Biochemist: A single tryptophan stands out in the largely helical site on our target, an XRE family transcriptional regulator.

The target sequence is: MLNQALKLTRQFHRMSQAALAEKLSISKSYLSELESGKKIPTIDILERYSATFKVPTSSFLIFSENIATGETAFKPAKKALRIMEWIAESADEEN

The starting antibody Fv is: VH: QVQLVQSGAEVKKPGSSVKVSCKASGGTSIYHLFSWVRQAPGQGLEYLGYIVLLFGFTRYNQKFKGRVTITADKSTSTAYMELSSLRSEDTAVYYCARSEVTDDEVYPFAYWGQGTMVTVSS VL: DVVMTQSPLSLPVTLGQPASISCRSSQSLLESNGETNLYWFQQRPGQSPRRLIYKVSNRDSGVPDRFSGSGSGTDFTLKISRVEAEDVGVYYCMQKTHKPFTFGQGTKLEIK

Predicted structure:
Amino acid sequence: MLNQALKLTRQFHRMSQAALAEKLSISKSYLSELESGKKIPTIDILERYSATFKVPTSSFLIFSENIATGETAFKPAKKALRIMEWIAESADEEN
Amino acid sequence: QVQLVQSGAEVKKPGSSVKVSCKASGGTSIYHLFSWVRQAPGQGLEYLGYIVLLFGFTRYNQKFKGRVTITADKSTSTAYMELSSLRSEDTAVYYCARSEVTDDEVYPFAYWGQGTMVTVSS
Amino acid sequence: DVVMTQSPLSLPVTLGQPASISCRSSQSLLESNGETNLYWFQQRPGQSPRRLIYKVSNRDSGVPDRFSGSGSGTDFTLKISRVEAEDVGVYYCMQKTHKPFTFGQGTKLEIK
């Protein structure tokens, strides 16, 4: 879920992977692996996302499927993700 | 049960700004999209924009470009709409609405606030 | 923007009689997935709007079966088989297919 949230955040802002990778000071291939779920971002990388999009790191962490602390955020986070998919895929009035 | 409670009625002069609040009671509301819609007296409904509460991401109807700002306070499950450079034609009831997600759809207007009357007069 | 045009704008109806409200969009509301995101809302006097019908013909929870929706493409209809006193209010169509979301002008249903 976190990888999808990162991808949808980029897509909502109409940014290419190359453009975002430059802003995050990472390679395009590493960003692609983050969005596909092949790699899990470090806290430092999430802080770079937070600074770029002005979103608290805690908001991204809600989408982590590895929250094994007894918290039941999984179902509400799925709803949030579906809303993000819907607004990212729509022909929204971007400007 | 989800309830949306809006701030009280306001009377404003032309050229000023108004900020309307919409507080949701319900622990899952922070994961939802909140929309703003207005209704001038005797007129139909007009969409203003939305915010995704968890992230603060917004989109606006371009008709209101530069005049509408939608913000949120995630910790209190509250969305805000601010309309600047008010004109007499901005006199309307302003509604907030929260999304719902079902197996069939995402829809933005599932739950509605009671409305906030904003009157712009000199 | 997609323009939603309703007719009639004022609809006086005798209790127990049928009512029919037309909604026409300036662009097709058929999506590539075969769905049509055309909605009907009811706003009773002094109340917030409430969803009646979603995706052309599906009644929302708690909506009486005397309400029905139909149509396709650009032409849609809301019907009330037997109007009751509680049905007084303004009815709006809305499209969710194109951005920004747009509403029809409204149809005021009154008991004559």

How do they meet?

Structural biologist: All the structures and outcomes here are computed predictions, plausible but never measured. Numbering is sequential along each chain, and antibody residues carry VH or VL. CDR-H2 lies against target F12, V55, F63 and their neighbours, while CDR-H3 and CDR-L3 meet the helix bearing that tryptophan, target W86. Each trial alters the best design so far, which we call the template.

Biochemist: Trial 1 changes F to R at VH position 57 and R to A at VH position 59, in CDR-H2. The phenylalanine touches target T9, F12, H13 and V55; the original arginine hydrogen-bonds to the target F12 backbone and pairs with target D92. What is the expected outcome?

Structural biologist: Binding is likely to be greatly impaired. The pose shifts, with VH R57 against target I87 and E94, and VH A59 against target E93. Losing both holds on target F12 probably matters, though the two changes cannot be separated.

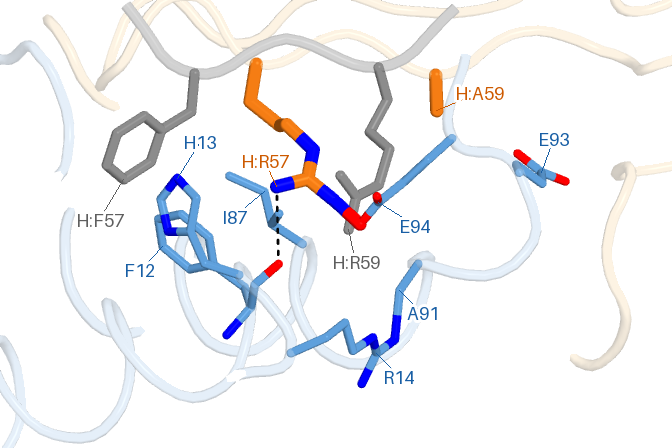
VH F57 to R and R59 to A, with old side chains gray, new ones orange, and target residues including F12, I87 and E94 blue. Dashes in these pictures mark polar contacts in a single prediction; some don't hold up in repeat predictions, and the text doesn't count them.

Biochemist: Trial 2 changes E to Q at VH position 100 and V to E at VH position 101, in CDR-H3. VH E100 forms a salt bridge with target K79, and the valine touches target K79, R82 and I83. Is affinity lost or gained?

Structural biologist: A loss is predicted. VH Q100 makes no lasting contact, and VH E101 keeps only target I83. The missing salt bridge, the reduced packing or both could be responsible.

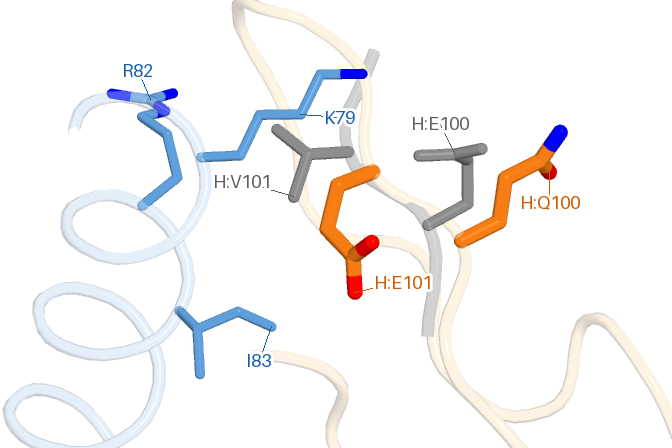
VH E100 to Q and V101 to E, beside target K79, R82 and I83.

Biochemist: Trial 3 changes L to F at VH position 54 and V to F at VH position 106. The CDR-H2 leucine touches target S59, I62 and F63; the CDR-H3 valine touches target R82, I83 and W86. True or false: binding strengthens.

Structural biologist: True, predicted binding improves, and this becomes the template. VH F54 keeps the same neighbours but loses a backbone hydrogen bond to target S59, while VH F106 rests on target I83 and W86. Larger rings may cover these nonpolar surfaces better, but this trial alone cannot credit either.

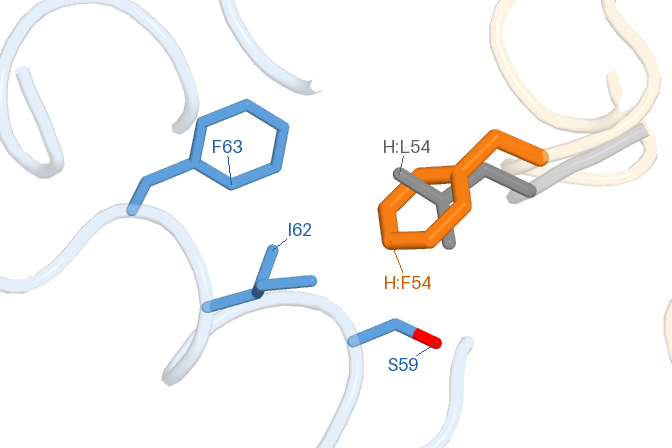
VH L54 to F, beside target S59, I62 and F63.

Biochemist: Trial 4 changes R to P at VH position 59. In this template, the arginine hydrogen-bonds to the backbones of target F12 and E93. Explain what happens to affinity.

Structural biologist: It drops sharply in the prediction. The proline only grazes target E94. It cannot donate those hydrogen bonds and may also distort the antibody backbone.

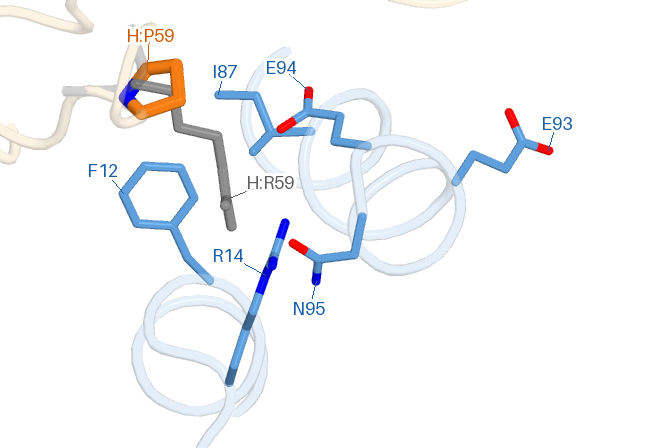
VH R59 to P, near target F12, E93 and E94.

Biochemist: Trial 5 changes F to L at VH position 54 and P to K at VL position 100. The phenylalanine touches target S59, I62 and F63, and the CDR-L3 proline brushes target E93. Might this bind more poorly?

Structural biologist: No, binding is expected to be similar, so the template stays. VH L54 regains its backbone bond to target S59, and VL K100 just reaches target A91 and D92. The changes could each be neutral, or could cancel.

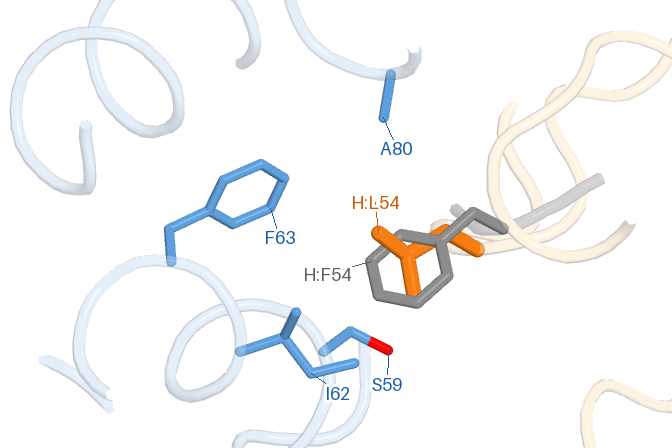
VH F54 to L, beside target S59, I62 and F63.

Biochemist: Trial 6 changes L to F at VH position 33 and R to F at VH position 59. The CDR-H1 leucine touches target I83, and the arginine holds target F12 and E93. What should we expect?

Structural biologist: Predicted binding is severely impaired. In a shifted pose, VH F33 reaches target I83, W86 and I87, but VH F59 finds no stable partner. Losing the arginine's hydrogen bonds is a plausible cause, although crowding by VH F33 may contribute.

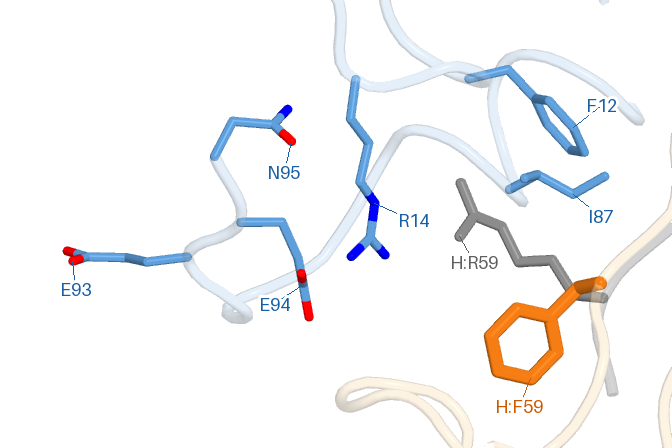
VH R59 to F, near target F12, R14 and E93.

Biochemist: Trial 7 changes F to Q at VH position 57, whose ring now sits among target T9, F12, H13, V55 and M84. Does the variant lose or gain affinity?

Structural biologist: It is predicted to lose a great deal. Glutamine retains only target F12, and VH R59 loses its bond to that residue's backbone. A flexible, polar amide seems a poor substitute for a ring in this largely nonpolar pocket.

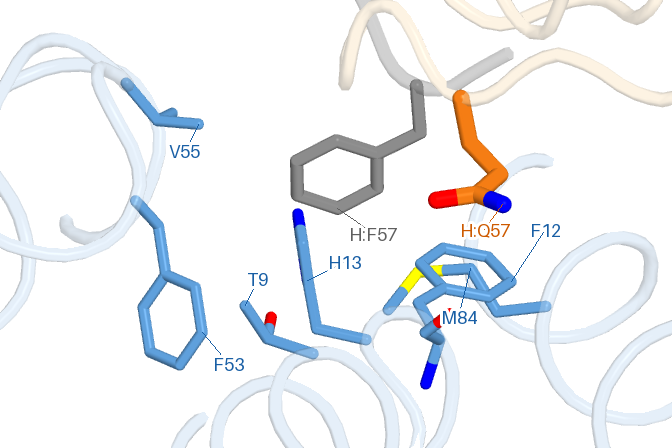
VH F57 to Q, among target T9, F12, H13, V55 and M84.

Biochemist: Trial 8 changes Y to T at VH position 50 and V to Y at VH position 101. The CDR-H2 tyrosine touches target F12 and I87; the valine touches target K79, R82 and I83. True or false: this tightens binding.

Structural biologist: False; predicted binding is far weaker. The antibody cannot be placed reliably on the target, so there are no contacts to explain the result or apportion blame.

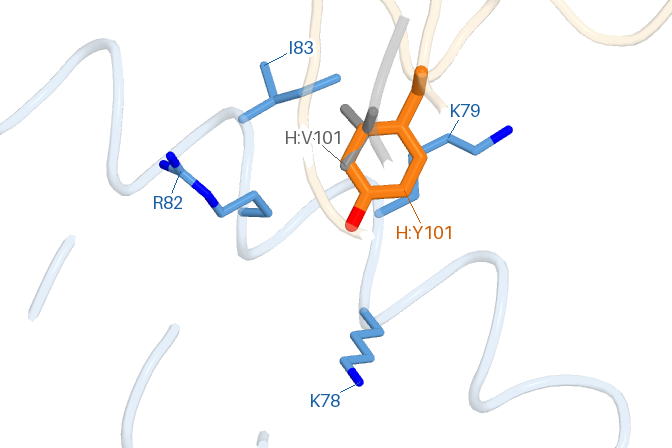
VH V101 to Y, near target K79, R82 and I83.

Biochemist: Trial 9 changes L to I at VH position 33, which rests on target I83. Explain which way affinity goes.

Structural biologist: Modelled affinity falls. Isoleucine meets target I87 instead, and VH Y31 loses a backbone hydrogen bond with target A80. The two side chains are equal in size, so the position of the branch probably matters.

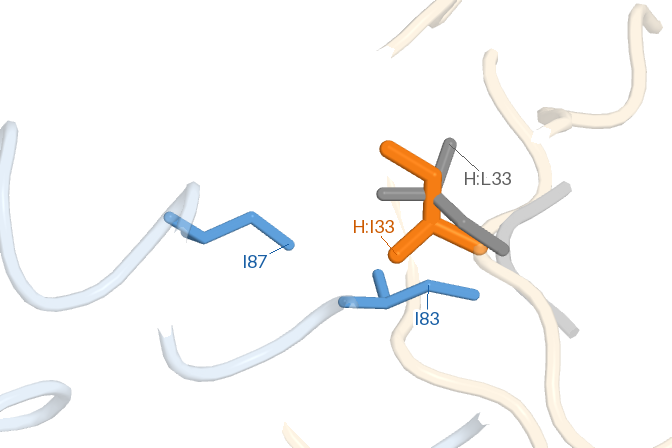
VH L33 to I, beside target I83 and I87.

Biochemist: Trial 10 changes F to L at VH position 57 and K to L at VL position 99. The ring fills the pocket by target F12; the CDR-L3 lysine bonds to the target W86 backbone and touches target I87, S90 and E93. Might binding suffer?

Structural biologist: Yes, poorer binding is expected. VH L57 keeps target F12, V55 and M84 but gives up target T9 and H13. VL L99 loses the hydrogen bond and only skims target W86 and S90. Either loss could account for it.

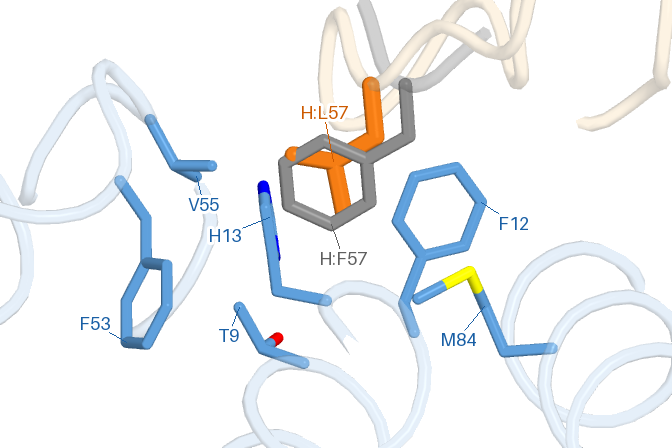
VH F57 to L, among target T9, F12, H13, V55 and M84.

Biochemist: Trial 11 changes Y to N at VH position 50, which contacts target F12 and I87. What is the likely outcome?

Structural biologist: Binding is predicted to be impaired. Asparagine touches target W86 instead, and VH F57 slips off target H13 and V55. The tyrosine may help seat that nearby ring as well as covering nonpolar surface itself.

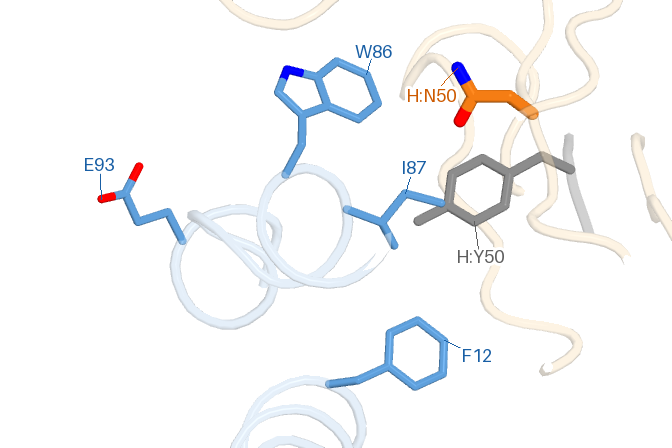
VH Y50 to N, near target F12, W86 and I87.

Biochemist: Trial 12 changes F to T at VH position 57, in the pocket of target T9, F12, H13, V55 and M84. Is that a loss or a gain?

Structural biologist: A large loss of predicted affinity. Threonine touches only target F12 and is probably too short to span the pocket.

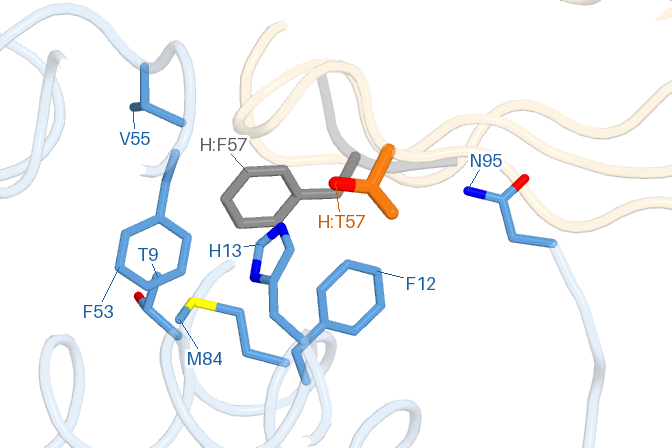
VH F57 to T, among target F12, H13, V55 and M84.

Biochemist: Trial 13 changes F to W at VH position 55, a CDR-H2 residue lying against target V55, F63 and M84. True or false: binding improves.

Structural biologist: False; modelled binding gets much weaker. Tryptophan keeps those partners and adds target F60, so its own contacts do not explain the drop. VH Y31 and VH Y50 lose contacts, which suggests that the bulkier ring disturbs the fit elsewhere.

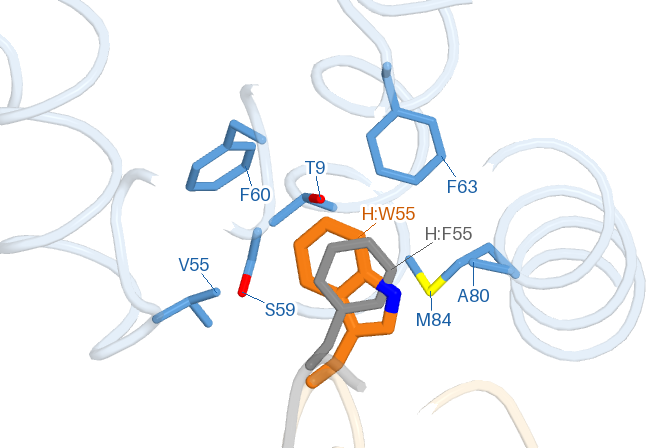
VH F55 to W, among target V55, F60, F63 and M84.

Biochemist: Trial 14 changes Y to D at VH position 31, in CDR-H1. The tyrosine lies on target P76, A77 and A80, with a backbone bond to the last of these. Explain whether affinity rises or falls.

Structural biologist: It is expected to fall. Aspartate keeps target P76 and forms a salt bridge with target K79, but leaves target A77 and A80. The charge pair apparently cannot repay the lost packing.

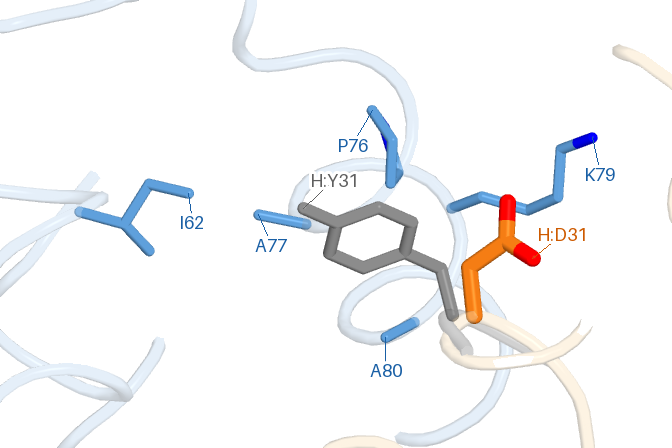
VH Y31 to D, beside target P76, A77, K79 and A80.

Biochemist: Trial 15 changes Y to N at VH position 31, on that same patch of target P76, A77 and A80. Might it bind less well?

Structural biologist: Yes, weaker binding is predicted. Asparagine touches target P76 and K79, and framework residue VH K74 loses its hydrogen bond to target S59. Since neutral and charged replacements both fall short, the missing ring is the likely cause.

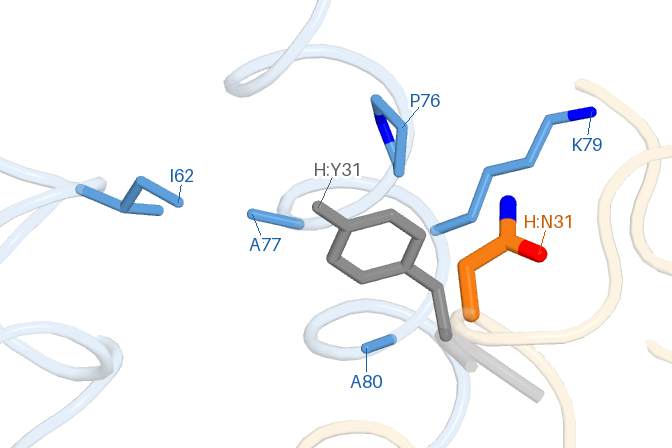
VH Y31 to N, beside target P76, A77, K79 and A80.

Biochemist: Trial 16 changes E to W at VH position 105, a CDR-H3 residue with no persistent target contact. What is the expected result?

Structural biologist: Predicted binding is comparable, and the template stays. Tryptophan finds no regular partner either, so this side chain probably lies outside the interface.

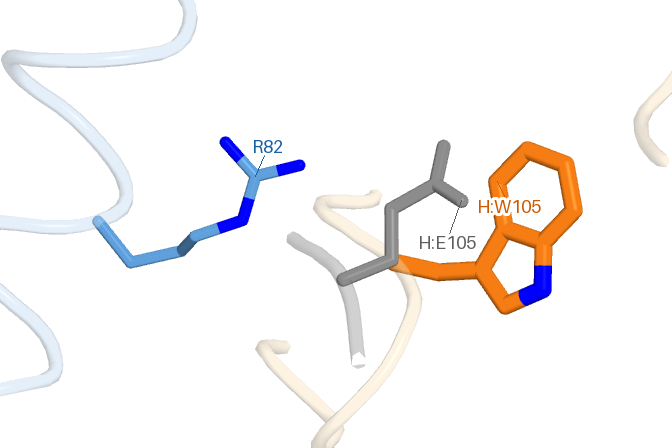
VH E105 to W, with target R82.

Biochemist: Trial 17 changes D to L at VH position 104, which lightly brushes target R82. Does affinity go down or up?

Structural biologist: Neither, by the prediction, so the change is not kept. Leucine makes the same glancing contact, suggesting that the negative charge contributes little here.

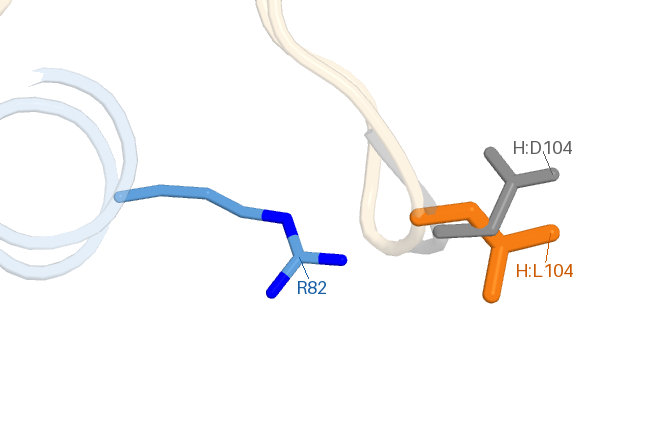
VH D104 to L, with target R82.

Biochemist: Trial 18 changes F to L at VH position 54, this time alone. The ring touches target S59, I62 and F63. True or false: binding strengthens.

Structural biologist: True, computed binding improves, and this becomes the template. Leucine touches target S59 and F63 and restores the backbone bond to target S59, while VH F55 regains target F60. The smaller side chain may let the loop settle better. Trial 5 differs from this only by the lysine at VL position 100, which therefore seems to cancel the benefit.

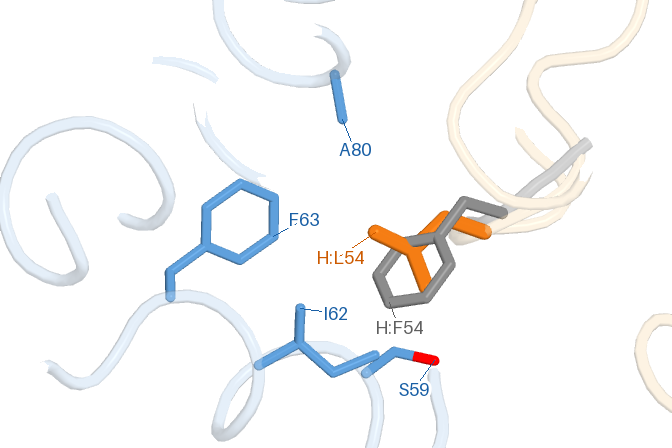
VH F54 to L, beside target S59, I62 and F63.

Biochemist: Which design is best overall?

Structural biologist: The one from trial 18: VH: QVQLVQSGAEVKKPGSSVKVSCKASGGTSIYHLFSWVRQAPGQGLEYLGYIVLLFGFTRYNQKFKGRVTITADKSTSTAYMELSSLRSEDTAVYYCARSEVTDDEFYPFAYWGQGTMVTVSS VL: DVVMTQSPLSLPVTLGQPASISCRSSQSLLESNGETNLYWFQQRPGQSPRRLIYKVSNRDSGVPDRFSGSGSGTDFTLKISRVEAEDVGVYYCMQKTHKPFTFGQGTKLEIK

Its only difference from the start is V to F at VH position 106. It is predicted to bind better than the start, with a confidently modelled interface, so that change earns the credit, probably for placing a ring against target I83 and W86.

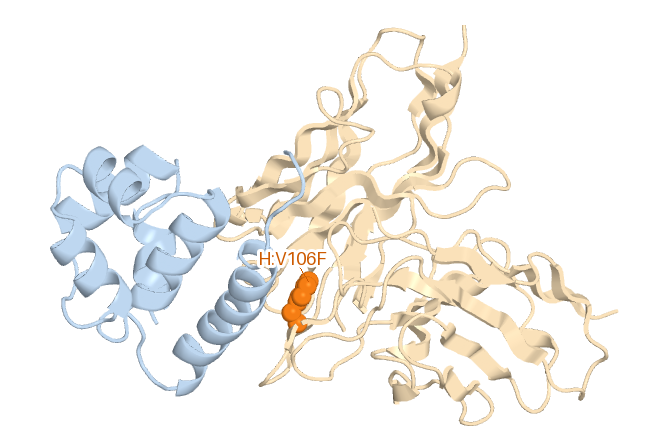
The whole final complex, with the target pale blue, the antibody pale orange and the VH F106 side chain as orange spheres.

Biochemist: So what does this target want from a binder?

Structural biologist: The predictions favor closely fitted nonpolar side chains, especially in CDR-H2. They prefer phenylalanine at VH 57 for the pocket around target F12, phenylalanine at VH 55 and leucine at VH 54 against target F63, and tyrosine at VH 50 against target I87. Arginine at VH 59 adds a hydrogen bond to the target backbone.

Along the helix from target P76 to I87, they favor tyrosine at VH 31, leucine at VH 33 and phenylalanine at VH 106. VH V101 and VL K99 look worth keeping, though the evidence comes only from paired changes. VH 104 and 105 tolerate the replacements tried without benefiting.

The predictions argue against replacing interface rings with small or polar residues, removing VH R59, or enlarging VH 54 and 55. An added contact or salt bridge appears to be worth little when it costs the existing fit.